The target is RimI, a bacterial enzyme from the Pseudomonadota that acetylates ribosomal protein S18. Its binding site combines a helical face bearing aromatic and small side chains with neighbouring strands and a threonine-rich loop.

Target sequence: MTLRPATDSDRAALFDLHRTVFHSHIEKIWGWNESWQLSHFAAEFACAATSVIEADGQIVGYVQILDQEDRIYVQNIAVSQEFQRKGIGTRILKKLQLNAAARNVPVQLGVFRTNTLAQRLYESLGFRRTGETTTHIEMSWAAN

The binder is a 63-residue miniprotein that meets this site with its first and third helices.

Starting sequence: SEEKRIEYYKYLGRKAMRIAEVNFTKDQVDALKDGFKKAKIADDFQEVVKLAFKLLKEAAANQ

The two are predicted to dock like this:
């Protein structure tokens, strides 16, 4: 498993992955609107640091990071269903935790309230709940 | 429904604002925050989100 910076040629494939991973959650909460999701993804792809997760020569996920002076924020992290439960998400999060610890800043993220599996994963990695919205739990991890 | 549309645009707005805080000046970020504070109906929230996306696209094009 490797990470590489995304290029414009990856955009369509990464949006397809975004749709596959998040469609059921978004449809259940608000309904899926393709044009708004495409517009939103395009803005994030253009402005956030997007990395492609590769395994066996194929794209299996992506991660989008907002690297700020006082925190590392995980804007999105997605792993294809075929490759879920193989520890890919854990390996990415641990890498971010090491980077954050070296800089003495927290790693922060939001997770859908309905996504209890992801919430349990983050808790097992030492993330704690710091807040919530109507649809999300906000979580933070710090080395100390 | 109108309520679900408002929630959706607020969700998109929160994601856009996190990116804006990294990429924009304080005055630009404050203007967007003010737009969300003044919004009352779904169309208001939609317009602020559209503005945020437009500004993000323009910032990326200048890099």
């Amino acid at each position: 498993m490797t990470l590489r910076p995304a290029t414009d040629s990856d955009r369509a494939a990464l949006f397809d992955l975004h749709r596959t991973v998040f469609h059921s959650h978004i449809e259940k909460i608000w309904g899926w609107n393709e044009s708004w999701q495409l517009s939103h993804f395009a803005a994030e792809f253009a402005c956030a640091a997007t990395s492609v997760i590769e395994a066996d020569g194929q794209i299996v996920g992506y991660v989008q990071i907002l690297d700020q002076e006082d925190r590392i924020y995980v804007q999105n992290i997605a792993v294809s269903q075929e490759f879920q439960r193989k520890g890919i998400g854990t390996r990415i999060l641990k890498k971010l935790q090491l980077n954050a610890a070296a800089r003495n800043v927290p790693v922060q993220l939001g997770v859908f309230r309905t996504n209890t599996l992801a919430q349990r994963l983050y808790e097992s990695l030492g993330f704690r709940r710091t807040g919530e919205t109507t649809t999300h739990i906000e979580m933070s991890w710090a080395a100390n | 429904s109108e309520e679900k549309r408002i929630e959706y645009y607020k969700y998109l707005g929160r994601k856009a604002m996190r990116i804006a805080e990294v990429n924009f000046t304080k005055d630009q970020v404050d203007a967007l925050k003010d737009g969300f504070k003044k919004a009352k109906i779904a169309d208001d929230f939609q317009e602020v989100v559209k503005l945020a996306f437009k500004l993000l696209k323009e910032a990326a094009a200048n890099q």

All structures and binding effects described here come from computation, and none is an experimental measurement. Each round mutates the current lead, initially the starting design, and is compared with it.

## Round 1: positions 11 and 14

Mutating tyrosine 11 to isoleucine and arginine 14 to tyrosine, both in helix 1, is predicted to impair binding. Ile11 keeps the tyrosine's contacts with target Trp30 and His136 and adds Phe112 and Thr135. Tyr14 still touches target Thr133 and gains hydrogen bonds to Tyr73 and Glu138. However, binder Arg18 loses its hydrogen bond to target Gln75 and sits near the target's like-charged Arg71, while binder Tyr8 leaves target Trp36. These costs may outweigh the gains, and the starting design stays.

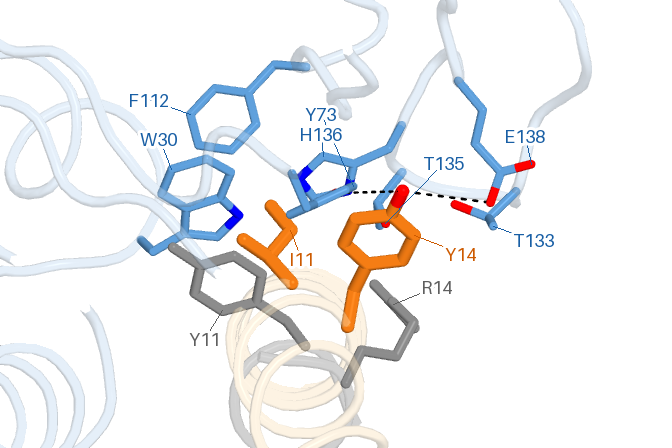
Tyrosine 11 to isoleucine and arginine 14 to tyrosine, with old side chains in gray, new ones in orange, and target residues including Trp30, Tyr73 and His136 in blue. Here and below, any dashes link polar atoms that lie close in one sampled model; the discussion ignores those that don't recur across predictions.

## Round 2: position 53

With phenylalanine 53 to isoleucine, in helix 3, predicted binding is far stronger. The phenylalanine lies against target Trp36, Ser39, His40 and Ala43, whereas the isoleucine here touches just Trp36 and His40. Helix 1 gains contacts: the backbone of binder Leu12 hydrogen-bonds to target His40, binder Val22 reaches target Leu66, and binder Asn23 bonds to the backbone of target Cys47. A smaller hydrophobic side chain plausibly lets both helices settle better. This variant becomes the current lead.

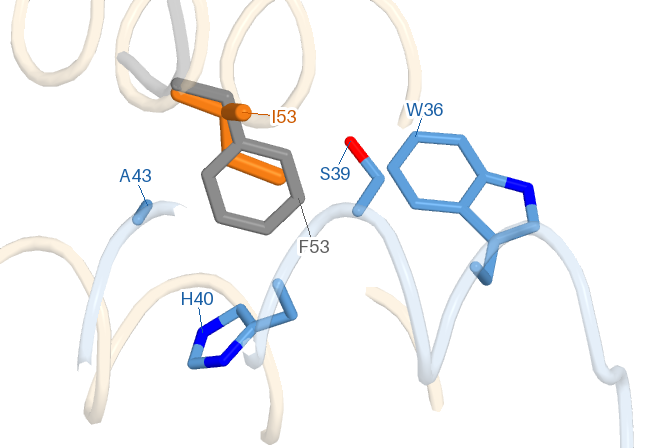
Phenylalanine 53 to isoleucine, beside target Trp36, Ser39, His40 and Ala43.

## Round 3: positions 14 and 16

Arginine 14 to glutamate with alanine 16 to arginine scores far below the current lead and is set aside. Beforehand, binder Arg14 rests on target Thr133 and binder Ala16 only grazes target His40. The variant cannot be placed reliably, so its contacts are unknown. Either the charge reversal or the added bulk near His40 could be responsible.

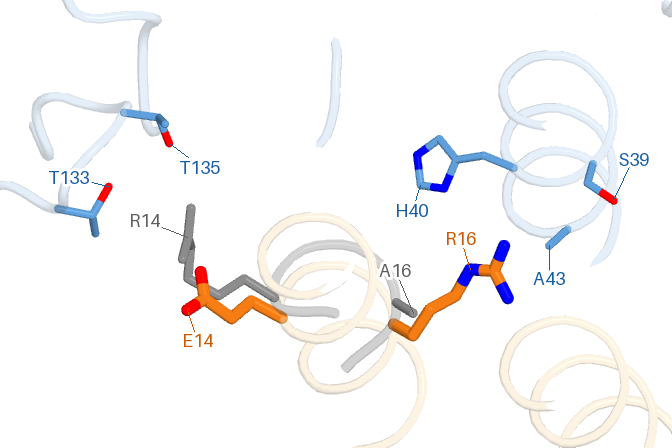
Alanine 16 to arginine and arginine 14 to glutamate, with target residues including His40, Ala43 and Thr133.

## Round 4: positions 8, 19 and 57

Together, tyrosine 8 to isoleucine, isoleucine 19 to tryptophan and lysine 57 to serine come out far behind in the prediction. In the current lead, Tyr8 contacts target Trp30 and Trp36 and hydrogen-bonds to Gln37. Binder Ile19 fits among target Glu44, Cys47 and Leu66, and binder Lys57 bonds to target Ser39. No dependable bound arrangement emerges for the variant. Tryptophan may be too large for position 19, though the other mutations also remove hydrogen-bonding groups. None is kept.

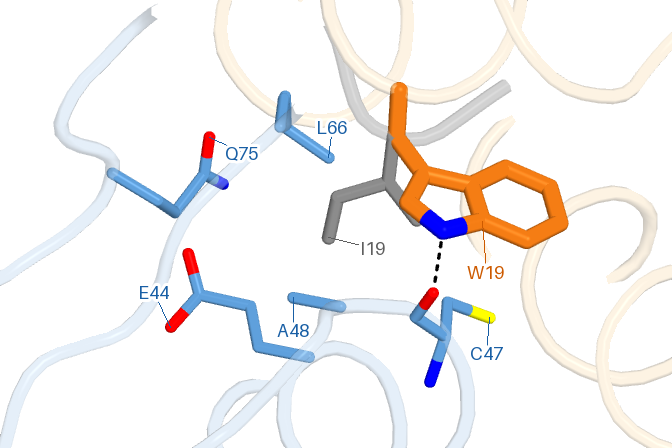
Isoleucine 19 to tryptophan, among target Glu44, Cys47, Ala48, Leu66 and Gln75.

## Round 5: positions 22 and 23

Valine 22 to leucine and asparagine 23 to tyrosine, at the end of helix 1, give weaker predicted binding. Leu22 touches target Leu66 and Gln68 just as valine does. Tyr23 preserves the hydrogen bond to the backbone of target Cys47 and also leans against that residue. These contacts do not explain the decline, and the current lead stands.

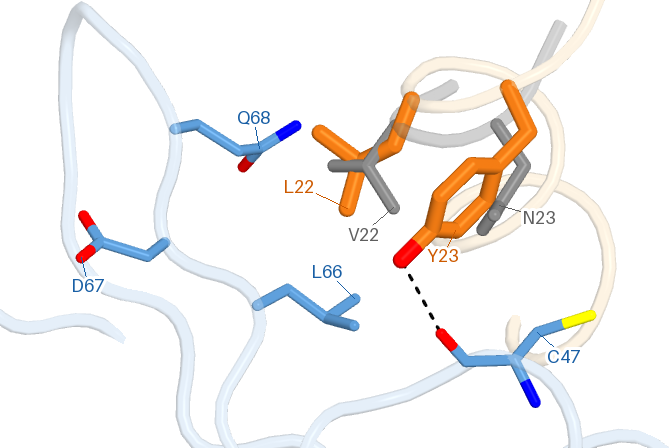
Valine 22 to leucine and asparagine 23 to tyrosine, near target Cys47, Leu66 and Gln68.

## Round 6: positions 7 and 16

Changing glutamate 7 to arginine and alanine 16 to lysine is predicted to impair binding severely, so both are dropped. The original residues make only glancing contact, Glu7 with target Trp30 and Thr134, and Ala16 with target His40. How the variant sits is uncertain. As in round 3, a long positive side chain at position 16 accompanies a large decline, which hints at limited room, although neither round isolates it.

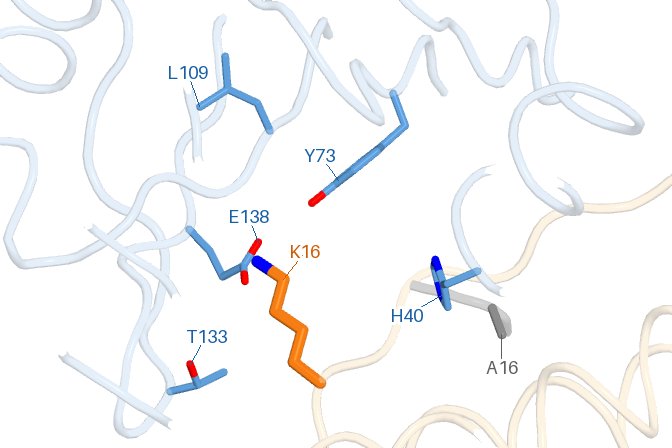
Alanine 16 to lysine, overlaid on the earlier design's pose, with target residues including His40, Tyr73 and Thr133.

## Round 7: positions 22, 56 and 60

A variant carrying valine 22 to phenylalanine, leucine 56 to phenylalanine and alanine 60 to isoleucine is predicted to bind far more weakly. In the current lead, Val22 meets target Leu66 and Gln68, Leu56 covers target Ala43 and Cys47, and Ala60 touches target Ala46. Enlarging all three may overfill this end of the interface, but there is no trustworthy placement to confirm that. The current lead is unchanged.

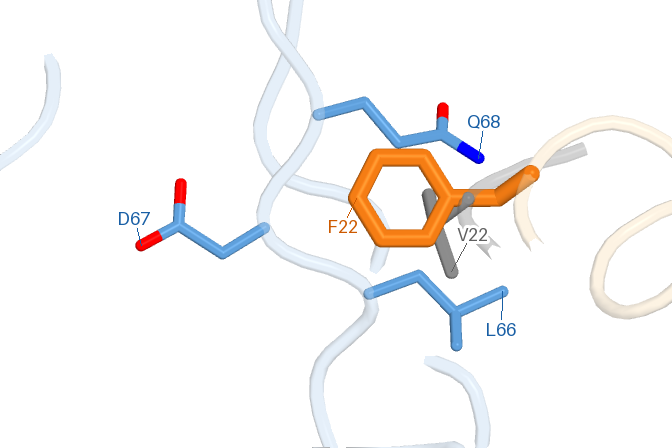
Valine 22 to phenylalanine, next to target Leu66, Asp67 and Gln68.

## Round 8: positions 7 and 46

Glutamate 7 to glutamine plus glutamine 46 to tyrosine scores below the current lead and is not retained. Gln7 engages more than the glutamate does, hydrogen-bonding to target Trp30 and touching Thr135. In helix 3, Tyr46 keeps the glutamine's contact with target Trp36, but binder Lys50 loses its own. The new ring may disturb the fit around Trp36, although the two mutations cannot be separated here.

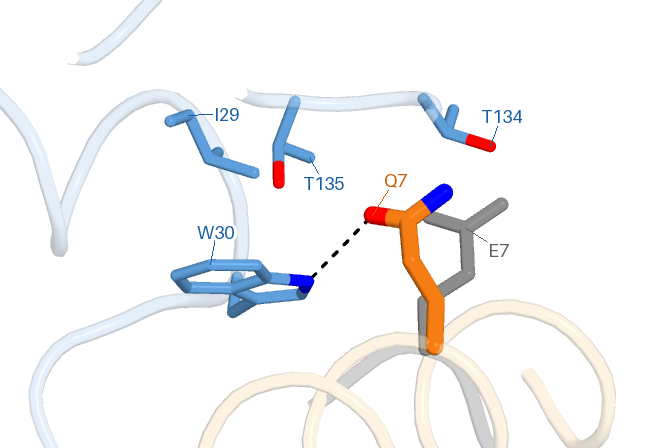
Glutamate 7 to glutamine, with target Ile29, Trp30, Thr134 and Thr135.

## Round 9: positions 9 and 19

Mutating tyrosine 9 to phenylalanine and isoleucine 19 to leucine is predicted to improve binding. Phe9 lies against target Trp36 as the tyrosine does, so the hydroxyl appears dispensable. Leu19 retains target Glu44, Cys47 and Leu66 and also reaches Ala43 and Ala48. Elsewhere, binder Glu7 gains a hydrogen bond to target Thr134, and binder Asn23 settles against target Cys47. Leucine's different branching may suit this hollow, but the credit belongs to the pair, and both enter the current lead.

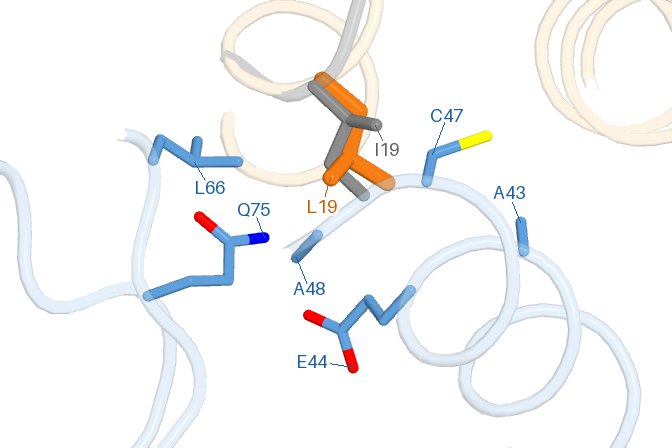
Isoleucine 19 to leucine, amid target residues including Ala43, Cys47, Ala48 and Leu66.

## Round 10: positions 7 and 46

With glutamate 7 to tyrosine and glutamine 46 to tyrosine, predicted binding is much weaker. Tyr7 touches target Thr134 without the glutamate's hydrogen bond. Tyr46 still contacts target Trp36, yet binder Leu12, Val49 and Lys50 all part from that tryptophan. This echoes round 8 and suggests that a ring at position 46 displaces its neighbours. Neither mutation is carried forward.

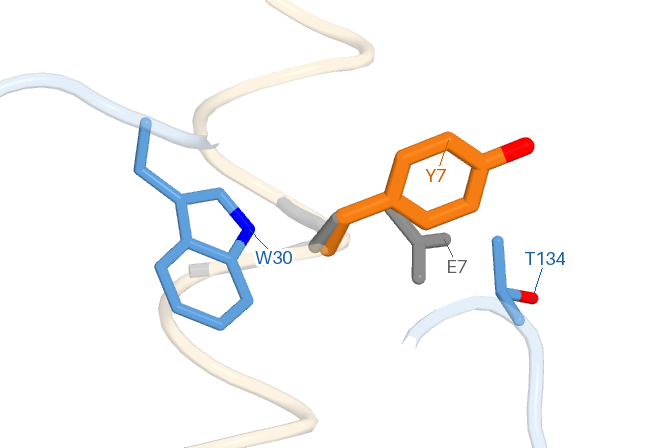
Glutamate 7 to tyrosine, beside target Trp30 and Thr134.

## Round 11: positions 11 and 15

Tyrosine 11 to isoleucine with lysine 15 to leucine comes out far behind in the prediction, leaving the current lead in place. Binder Tyr11 normally rests on target Trp30 and His136. Binder Lys15 lies along target His40, forms a salt bridge with Glu44 and hydrogen-bonds with Gln75 and Asn76. The variant's position is unresolved, but leucine cannot supply lysine's charge or side-chain hydrogen bonds, a likely part of the loss.

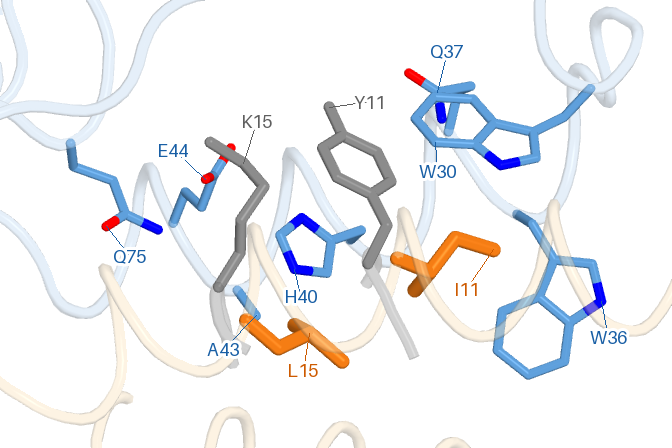
Lysine 15 to leucine and tyrosine 11 to isoleucine, overlaid on the earlier design's pose, with target residues including Trp30, His40, Glu44 and Gln75.

## Round 12: positions 46 and 57

Glutamine 46 to tryptophan and lysine 57 to histidine, both in helix 3, are predicted to impair binding greatly and are discarded. His57 touches target Ala42 and Ala43 but lacks the lysine's hydrogen bond to Ser39. Binder Trp46 stays on target Trp36 while binder Leu12, Val49 and Lys50 lose it. The same losses appear in round 10, strengthening the inference that aromatic bulk fits poorly at position 46.

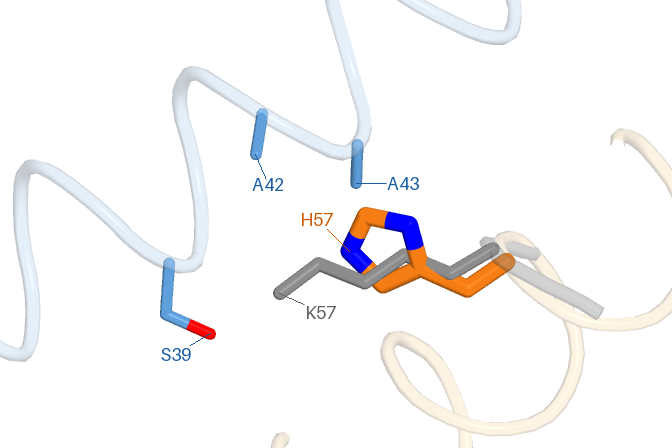
Lysine 57 to histidine, near target Ser39, Ala42 and Ala43.

## Round 13: positions 15 and 49

The combination of lysine 15 to leucine and valine 49 to leucine scores far below the current lead. Leu49 contacts target Trp36 as valine does. Leu15 keeps target His40 but gives up the whole polar network with Glu44, Gln75 and Asn76. Binder Glu7, Arg14 and Glu21 also lose their respective target partners Thr134, Thr133 and Arg71. Taken with round 11, this points to the missing lysine as the probable cause. Neither mutation is kept.

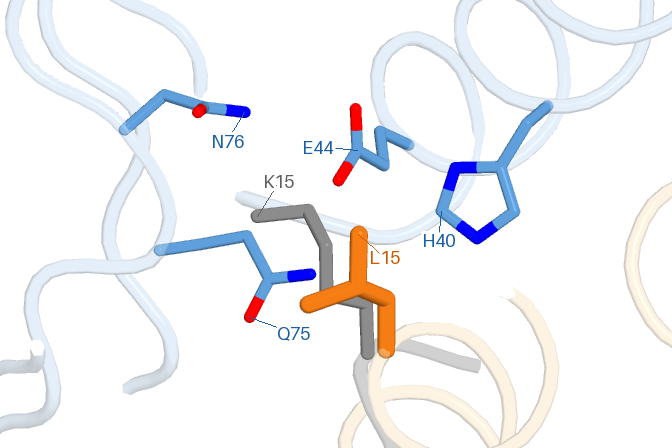
Lysine 15 to leucine, with target His40, Glu44, Gln75 and Asn76.

## Round 14: positions 7, 24 and 57

A variant carrying glutamate 7 to serine, phenylalanine 24 to leucine and lysine 57 to leucine is predicted to bind more tightly and becomes the current lead. Ser7 hydrogen-bonds to target Trp30 in place of Thr134. Binder position 24, in a loop, has no consistent target contact before or after. Leu57 keeps target Ala42, a suitable nonpolar partner, but loses the bond to Ser39. Binder Glu21, Val22 and Lys50 lose contact with target Arg71, Leu66 and Trp36, respectively. The contacts offer no clear explanation for the gain, and no single mutation can be credited.

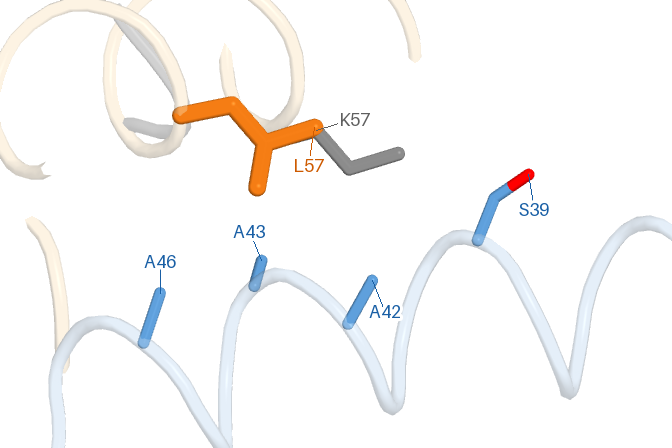
Lysine 57 to leucine, beside target Ser39, Ala42, Ala43 and Ala46.

## Round 15: position 12

Leucine 12 to aspartate makes predicted binding far weaker, so the leucine stays. From the middle of helix 1, Leu12 presses against target Trp36 and His40, and its backbone hydrogen-bonds to that histidine. The variant has no reliable bound position. This single mutation ties the loss to position 12, probably because a short, charged side chain is costly to bury against these rings.

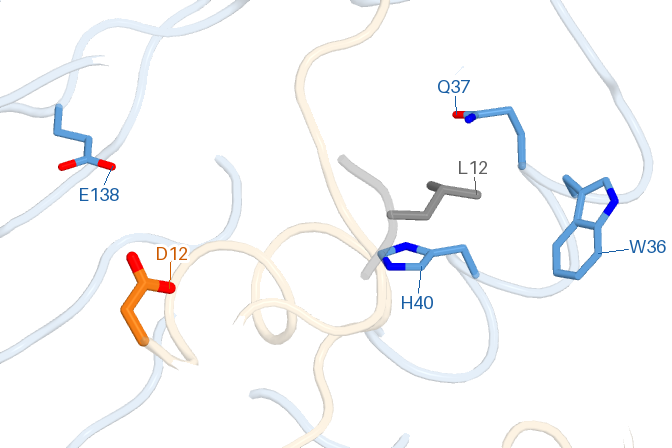
Leucine 12 to aspartate, overlaid on the earlier design's pose, with target residues including Trp36, Gln37 and His40.

## Round 16: positions 8, 11 and 18

Tyrosine 8 to arginine, tyrosine 11 to leucine and arginine 18 to serine together score far below the current lead and are not adopted. Both binder tyrosines contact target Trp30, with Tyr8 also reaching target Trp36 and Gln37, and Tyr11 target His136. Binder Arg18 hydrogen-bonds to target Tyr73 and Gln75. The new contacts cannot be assigned with confidence, but removing aromatic packing and polar bonds at once plausibly leaves helix 1 poorly anchored.

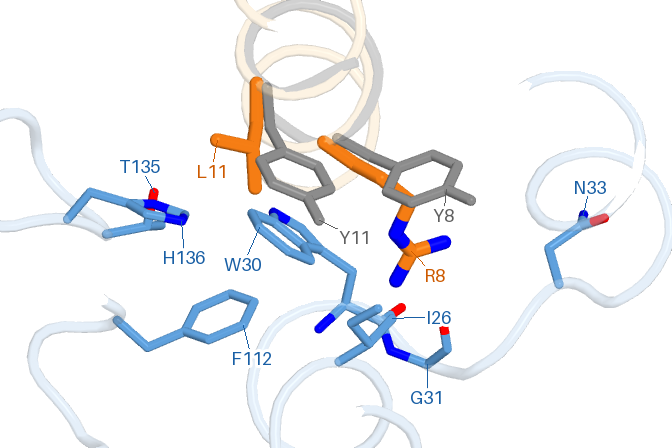
Tyrosine 8 to arginine and tyrosine 11 to leucine, overlaid on the earlier design's pose, with target residues including Trp30, Phe112 and His136.

## What the predictions favor

The best design is the round 14 variant, which scores far above the start and has a confidently predicted interface. It differs from the start by Ser7, Phe9, Leu19, Leu24, Ile53 and Leu57.

Final sequence: SEEKRISYFKYLGRKAMRLAEVNLTKDQVDALKDGFKKAKIADDFQEVVKLAIKLLLEAAANQ

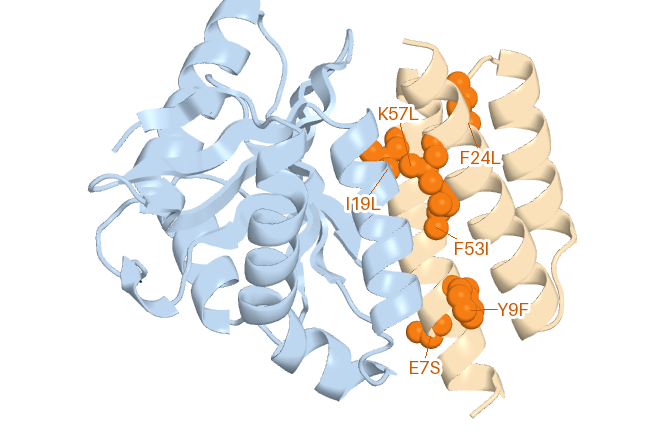
The whole final complex, with the target in pale blue, the binder in pale orange and side chains that differ from the start as orange spheres.

The predictions favor a binder whose first helix carries both nonpolar and polar contacts. Aromatic residues at positions 8, 9 and 11 and a hydrophobic Leu12 cover target Trp30, Trp36 and His40. Binder Lys15 links target Glu44, Gln75 and Asn76, supported by binder Arg18 at target Tyr73 and Gln75, while leucine at position 19 fills the hollow by target Cys47 and Leu66.

On helix 3 they favor moderately sized aliphatic side chains, most clearly isoleucine over phenylalanine at position 53. The best design also sets Leu56, Leu57 and Ala60 against the target's alanine-rich helix.

They disfavor aspartate at binder position 12 and, on the less direct evidence of combined mutations, losing Lys15, replacing the tyrosines at 8 and 11, long positive side chains at 16, and aromatic bulk at 19, 22, 23, 46 or 56. Overall, they favor preserving the fit around target Trp36 and the binder's Lys15 network over adding contacts with larger side chains.